How can a small helical protein cover a surface where aromatic rings lie among histidines, acids and bases? It has to bury the nonpolar parts without stranding charged groups away from water. That is the problem posed by this site on a superoxide dismutase from Bacillota, here paired with a 75-residue minibinder. All structures and binding effects described below are computed, and none is measured.

Target: MMAKARKSGDFELIKHWEREAAFNGAGHYLHTIFWDIMGPKGGGKPKGEIEKQIHRDFGGFEAFKKHFSHAAEKVEGGGWAILVWSPRSHRLEILQAEKHQNLSQWDVIPLLVLDVWEHAYYLKYHNDRKRYIHAWWNVVRWSAVNHRYLKARKLRWKPY

Starting binder: MSKLERFLESFDGDEADPAEIIFAVMAYALLAETGLSPSDPRFRRGIQMAINMWRERGYDDLADAIEEELNEALN

This is the structural model for those sequences.
Amino acid sequence: MMAKARKSGDFELIKHWEREAAFNGAGHYLHTIFWDIMGPKGGGKPKGEIEKQIHRDFGGFEAFKKHFSHAAEKVEGGGWAILVWSPRSHRLEILQAEKHQNLSQWDVIPLLVLDVWEHAYYLKYHNDRKRYIHAWWNVVRWSAVNHRYLKARKLRWKPY
Amino acid sequence: MSKLERFLESFDGDEADPAEIIFAVMAYALLAETGLSPSDPRFRRGIQMAINMWRERGYDDLADAIEEELNEALN
């Protein structure tokens, strides 16, 4: 009985996230990753196998960070910047996804995601998406990103 | 203007500690996604749902830090 009363208080926000998953498939999934890869002890540089792969695919963390930050800045409207692993190509790629895009397209696996909503009226006074992105790098949990990468790279895409 | 609204309007990621950054990022994303005002009580419940998710997954440090910031912003 008490569990029902508590759950009813959260219905509208749960319904919103369920609606995003039902219509987009990717919205709820991406938010789950987004929350999972942030932490108060985050920041710094990647470590472990993800660091080596970033070096191989982008030339190093600073080059990757610049590329990813630029991709996030350039998302039109609301959407996402996403670091993915591609089992088919065996490489990391940076993608942009709009709010309504379905990330289950093809065979990429999100590792690091950043929600970049154009309409953040509270960000307006601090002038912009760039400051938001800059601050976010300080809370990225690279251990979580590496764990996702290690699981993702076990997937093999069979040639047909 | 509520304490939460003042926090969000004055937020400076270059001067904020990590817990403030995470809370600001979550708050901005949640408000933009849902269209809720910062003063809507459903905002607190939405952040609490994310906190509960992290605890269920064993990310207690993250959950504790965000819960503390949420409570400071709304109380």

Mutations are always in the binder. Each variant is built on and compared with the current lead, initially the starting design.

## Variant 1

What does L8W/V25Y do in helices 1 and 2?

Result: Predicted affinity is lower. Binder Leu8 only grazes target Tyr122, while Val25 sits against target Phe34, Met38 and Tyr132. The variant has no reliable pose, so crowding by the new rings is only a possible explanation.

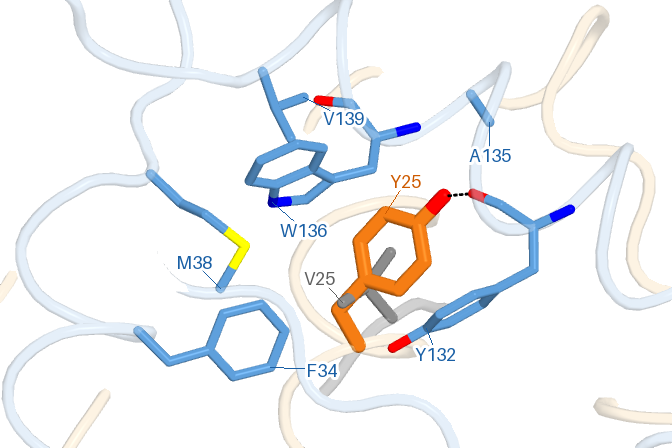
V25Y near target Phe34, Met38 and Tyr132, with the old side chain gray, the new one orange and target residues blue, as in all close-ups. Each close-up shows one of several predicted models, with close polar atoms joined by dashes; the discussion ignores those that don't recur across predictions.

## Variant 2

How does P18F fare in helix 2?

Result: It ranks worse. Binder Pro18 rests on target Pro40, and with phenylalanine the binder cannot be placed confidently. The compact proline may fit this loop better, or its rigidity may help shape the helix's start.

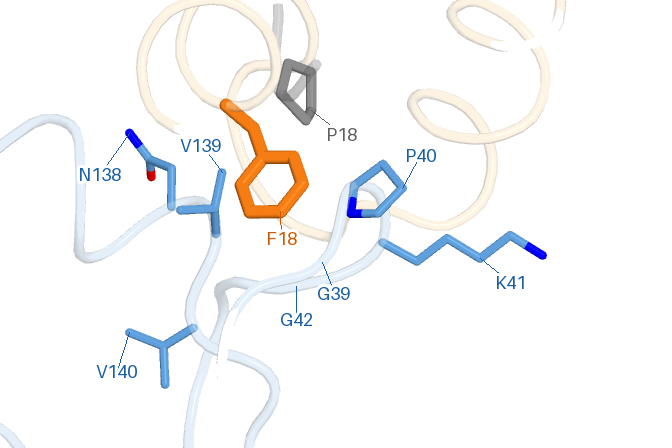
P18F, overlaid on the earlier pose, near target Gly39, Pro40 and Val139.

## Variant 3

What follows from A32W/T34Y/R45N in helices 2 and 3?

Result: Predicted affinity is essentially unchanged, and the current lead stays. Binder Trp32 touches target Trp117, as alanine did. Tyr34 trades target Leu13 and His16 for His31, and Asn45 has no lasting partner. The pose shifts, and contacts with target Trp17, Tyr122 and Leu123 are lost, perhaps cancelling anything the larger rings add.

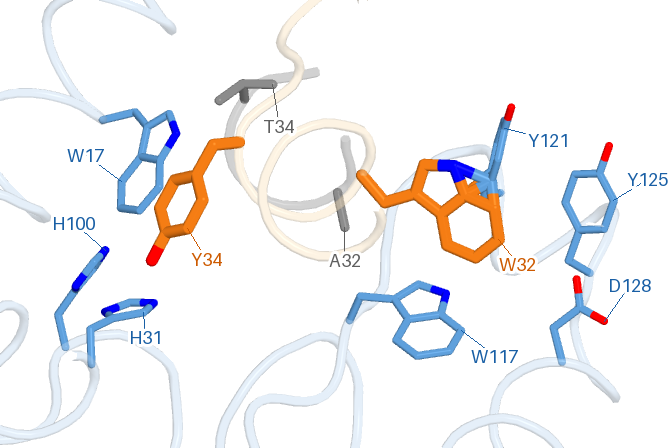
T34Y and A32W near target Trp17, His31 and Trp117.

## Variant 4

How does helix 2 respond to M26D/Y28F?

Result: The predicted effect is negative. In the current lead, Met26 lies against target Trp35, and Tyr28 against target Leu123 and Tyr132. The variant's placement is uncertain. Burying aspartate beside an aromatic ring could be costly, but the missing tyrosine hydroxyl may also matter.

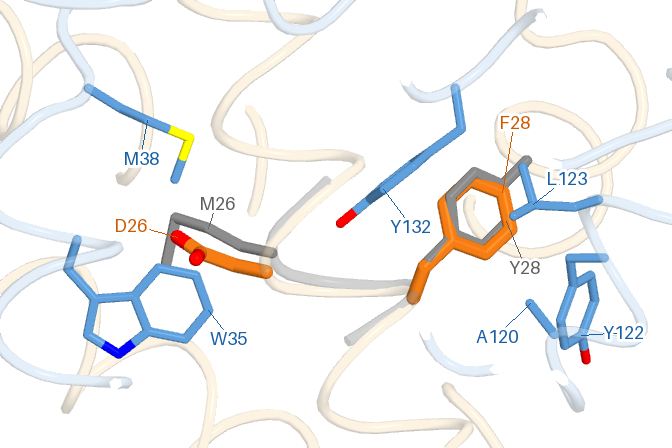
Y28F and M26D, overlaid on the earlier pose, near target Trp35, Leu123 and Tyr132.

## Variant 5

What happens with I22W/M53Y/Y59A?

Result: Predicted affinity decreases. Binder Ile22 nestles against target Gly39, Pro40 and Val139, Met53 against target Trp35, and Tyr59 against target Arg141. No dependable pose emerges. Tryptophan may overfill the first spot and alanine leave the last uncovered, but the three effects cannot be separated.

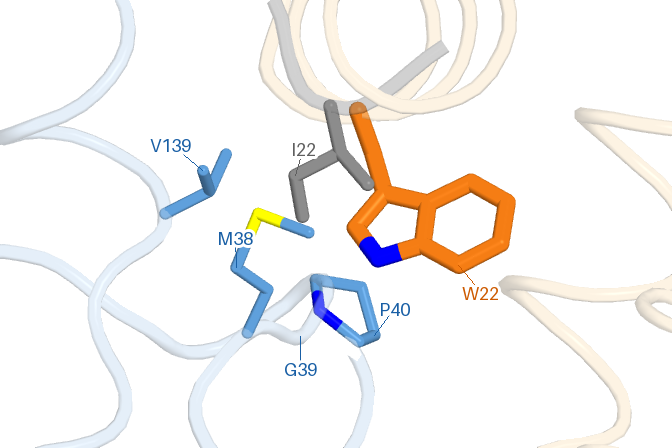
I22W near target Met38, Gly39, Pro40 and Val139.

## Variant 6

Where does I21W/I22E/W54L rank?

Result: It ranks worse, with an uncertain pose. Binder Ile21 and Ile22 share a nonpolar patch around target Val139, and Trp54 meets target Trp35. Adding bulk and charge at the patch while removing an aromatic partner for Trp35 plausibly spoils the fit.

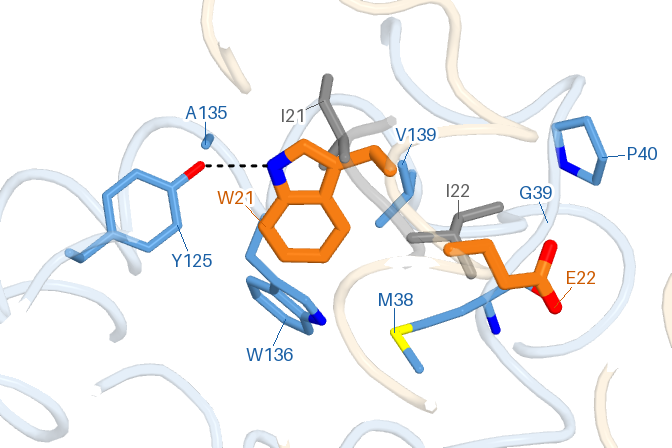
I21W and I22E near target Pro40, Ala135 and Val139.

## Variant 7

What is the effect of E9R/S10T/R45W in helices 1 and 3?

Result: Predicted affinity is much higher, and this becomes the current lead. The pose shifts. Binder position 9 moves from target Tyr122 to His126, and Thr10 brushes target Arg131, where serine had no regular partner. Trp45 makes no persistent contact, whereas arginine skimmed target Asp10 and Leu13. These sparse contacts do not explain so large a gain, which may come from the reseating.

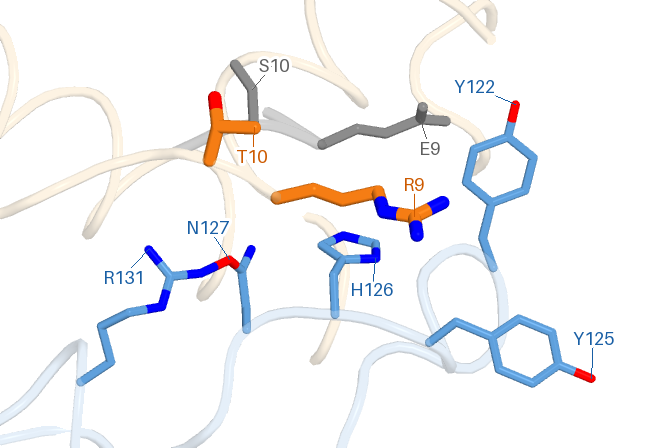
E9R and S10T near target Tyr122, His126 and Arg131.

## Variant 8

What comes of R9E/Y28R, which returns position 9 to glutamate?

Result: Predicted affinity increases, and both mutations enter the current lead. Binder Glu9 exchanges packing on target His126 for a backbone hydrogen bond with Arg131. Arg28 gives up tyrosine's contact with target Leu123, keeps Tyr132 and forms a salt bridge with Glu118, despite the positive Arg129 nearby. Binder Glu33 and Thr34 also gain packing. Arginine's long stem and charged tip seem suited to this mixed surface, though its effect is not isolated.

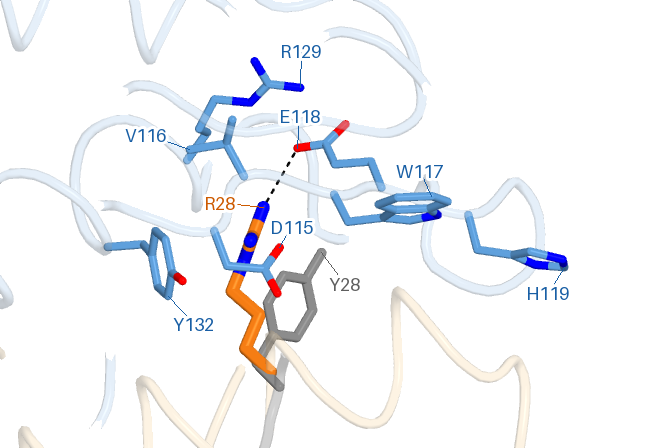
Y28R near target Glu118, Arg129 and Tyr132.

## Variant 9

How does V25I/E33S/R57N compare?

Result: It ranks far worse. Binder Ile25 keeps valine's nonpolar neighbors, but Ser33 loses glutamate's hydrogen bond to target His31, and Asn57 loses arginine's salt bridge to target Asp36. The pose shifts, also separating binder Arg28 from target Glu118. The lost polar links are a likely cause.

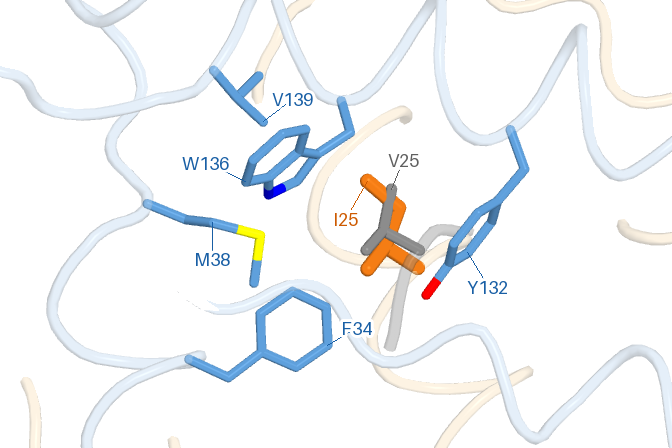
V25I near target Phe34, Met38, Tyr132 and Trp136.

## Variant 10

What does E33H alone do in helix 2?

Result: Predicted affinity is much lower. Binder Glu33 hydrogen-bonds to target His31 while lying close to the like-charged Asp115. Histidine bonds to Asp115 instead, yet still packs against His31 and Trp117. Elsewhere, binder Val25 loses target Tyr132 and helix 1 loses hydrogen bonds. Glutamate's link to His31 apparently outweighs any repulsion.

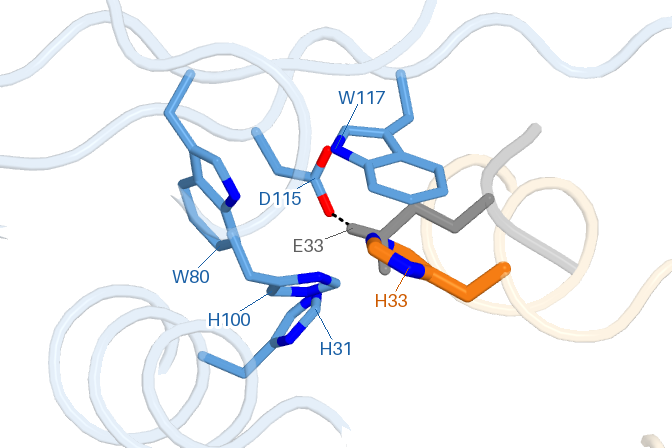
E33H near target His31, Asp115 and Trp117.

## Variant 11

And what about M53Y alone, in helix 3?

Result: It is predicted to stabilize the complex and joins the current lead. Methionine touches only target Trp35, whereas tyrosine also covers Thr32 and Asp36 and hydrogen-bonds to Asp36. A ring with a hydroxyl seems to suit this aromatic and acidic pair, even as some contacts with target Trp17 and Arg131 lapse. The same mutation appears in variant 5, suggesting that its companions caused that setback.

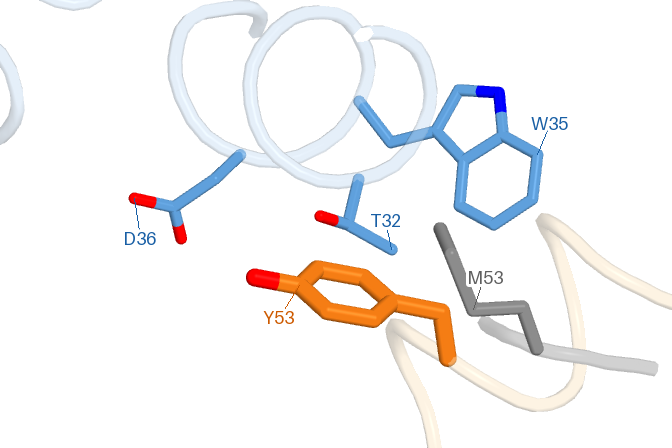
M53Y near target Thr32, Trp35 and Asp36.

## Variant 12

What does R28V/L62K do in helices 2 and 4?

Result: Predicted affinity falls sharply, and the pose becomes unreliable. Valine cannot reproduce binder Arg28's salt bridge to target Glu118 or its hydrogen bond to the Trp117 backbone. Lysine puts a charge where Leu62 meets target Pro40. Either could contribute.

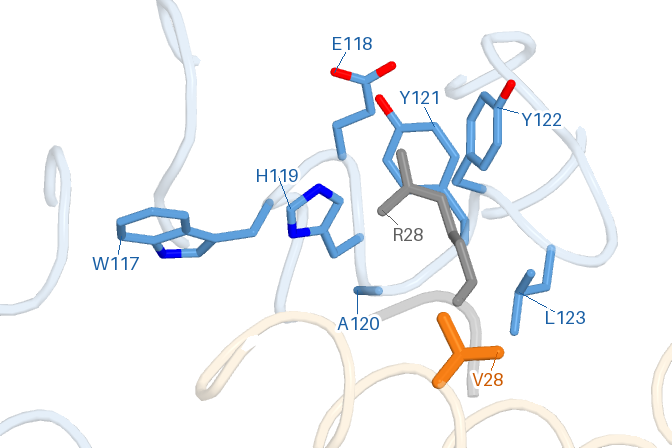
R28V near target Trp117, Glu118 and Tyr122.

## Variant 13

How does A50Q/N52H/L62E fare in helices 3 and 4?

Result: The predicted effect is strongly negative. Binder Gln50 adds a hydrogen bond to alanine's contact with target Trp35, and Glu62 keeps target Pro40 while pairing with Lys41. Position 52 stays unengaged. However, the pose shifts: binder Ile22 and Met26 leave target Met38, and Gly13 loses its backbone bond to target Asn138. The new polar pairs seem not to repay these losses.

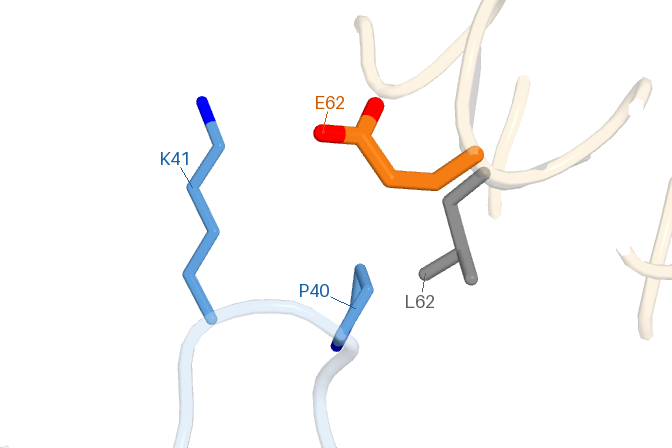
L62E near target Pro40 and Lys41, with the old binder overlaid on the new pose.

## Variant 14

What follows from L8Y/I22V/Y53R?

Result: It ranks much worse, with no trustworthy pose. Binder Leu8 bonds to target Tyr125 through the backbone, which tyrosine could in principle preserve. Valine offers less surface than Ile22 to target Met38, Pro40 and Val139, and arginine removes Tyr53's ring from target Trp35. Poorer packing is plausible, but no single cause is identified.

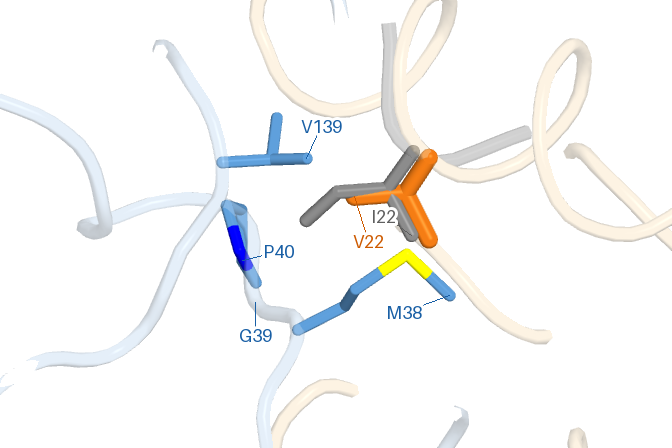
I22V near target Met38, Pro40 and Val139.

## Variant 15

What happens with E33T/Q48M/Y53S?

Result: Predicted affinity decreases greatly. Binder Thr33 bonds to target Asp115 in place of His31, echoing His33. Ser53 loses tyrosine's hold on target Thr32, Trp35 and Asp36, and position 48 remains unengaged. Binder Arg28 and Tyr59 also lose hydrogen bonds. Fresh packing on target Trp17 and Trp35 appears too little to offset the two shortened side chains.

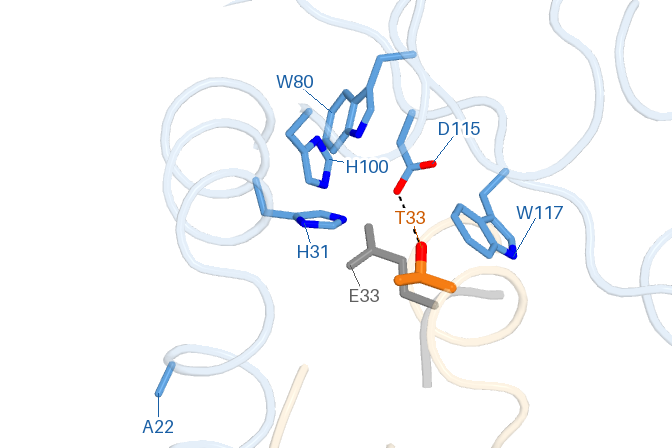
E33T near target His31, Asp115 and Trp117.

## Variant 16

Where does L8N/R42K rank?

Result: Far worse than the current lead. Binder Asn8 hydrogen-bonds to target Tyr132, replacing leucine's backbone bond with Tyr125, and Lys42 loses arginine's faint touch on target Ile14. The pose shifts, bringing binder Phe11 and Ala24 onto target Tyr132 but pulling Val25 off it and Ile22 off target Pro40. This disturbed packing may explain the drop.

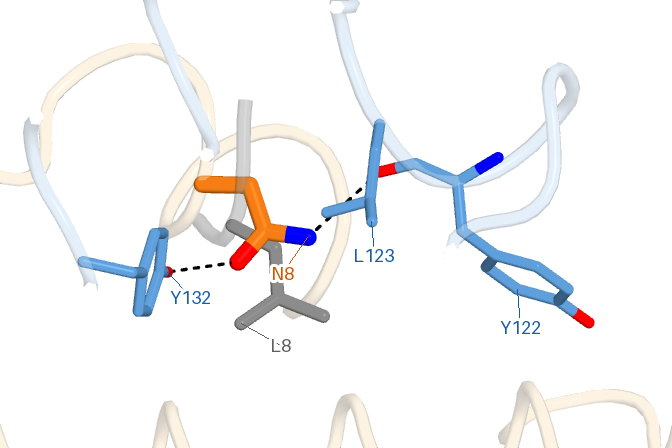
L8N near target Tyr122, Leu123 and Tyr132, with the old binder overlaid on the new pose.

## Variant 17

What does F11N do in the loop after helix 1?

Result: It is predicted to destabilize the complex substantially. Binder Phe11 rests on target Ala135 and makes a backbone hydrogen bond with Arg131, and asparagine keeps neither. Binder Arg28 also loses its bonds to target Trp117 and Glu118, although Arg57 pairs with target Asp36. The ring may brace a wider stretch of the interface.

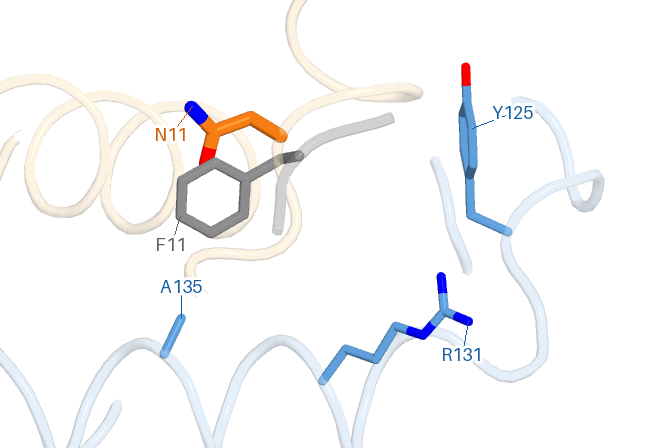
F11N near target Tyr125, Arg131 and Ala135.

## Variant 18

What is the effect of L36K in the loop after helix 2?

Result: Predicted affinity is far lower. Binder Leu36 has no consistent target partner in the current lead, so its contacts do not explain this. The variant cannot be placed with confidence, and leucine may be supporting the binder's own fold.

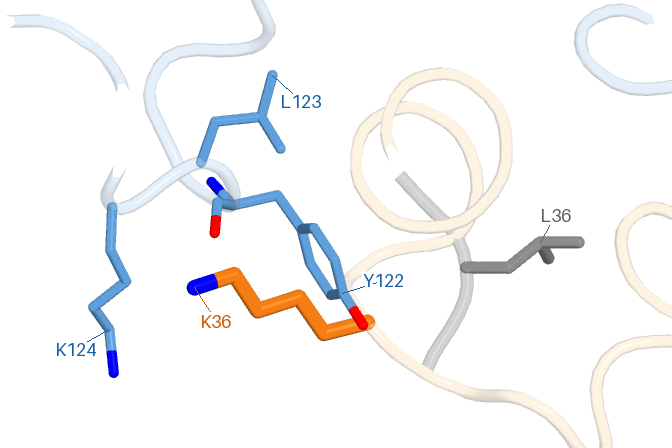
L36K, overlaid on the earlier pose, near target Tyr122, Leu123 and Lys124.

## What does this target want from a binder?

The best design is variant 11, carrying S10T/Y28R/R45W/M53Y. It ranks far better than the start, and its predicted interface is confident.

Final binder: MSKLERFLETFDGDEADPAEIIFAVMARALLAETGLSPSDPRFRWGIQMAINYWRERGYDDLADAIEEELNEALN

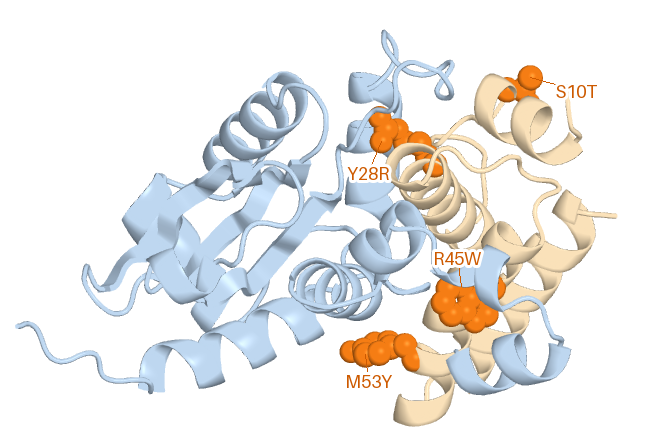
The final complex, with the target pale blue, the binder pale orange and side chains that differ from the start as orange spheres.

The predictions favor compact nonpolar side chains along binder helix 2. Pro18, Ile21, Ile22, Val25 and Met26 together cover target Phe34, Met38, Pro40 and Val139, with Leu62 also meeting Pro40. Around this core, they favor aromatic rings: binder Phe11 on target Ala135, Tyr53 and Trp54 on target Trp35, and Tyr59 on target Arg141.

The favored polar groups have specific partners. Binder Arg28 reaches target Glu118, Glu33 bonds to target His31, and the Tyr53 hydroxyl meets target Asp36. Thr10 and Trp45 arrive with a large predicted gain, but their individual roles remain unresolved.

The predictions argue against replacing binder Pro18 with a large ring, Phe11 or Leu36 with a polar residue, or Glu33 with histidine. Combined mutations also caution against bulk or charge in the nonpolar core and short side chains at positions 28, 33 and 53. Here, variants that gain a hydrogen bond or salt bridge can still rank far worse when established contacts are lost.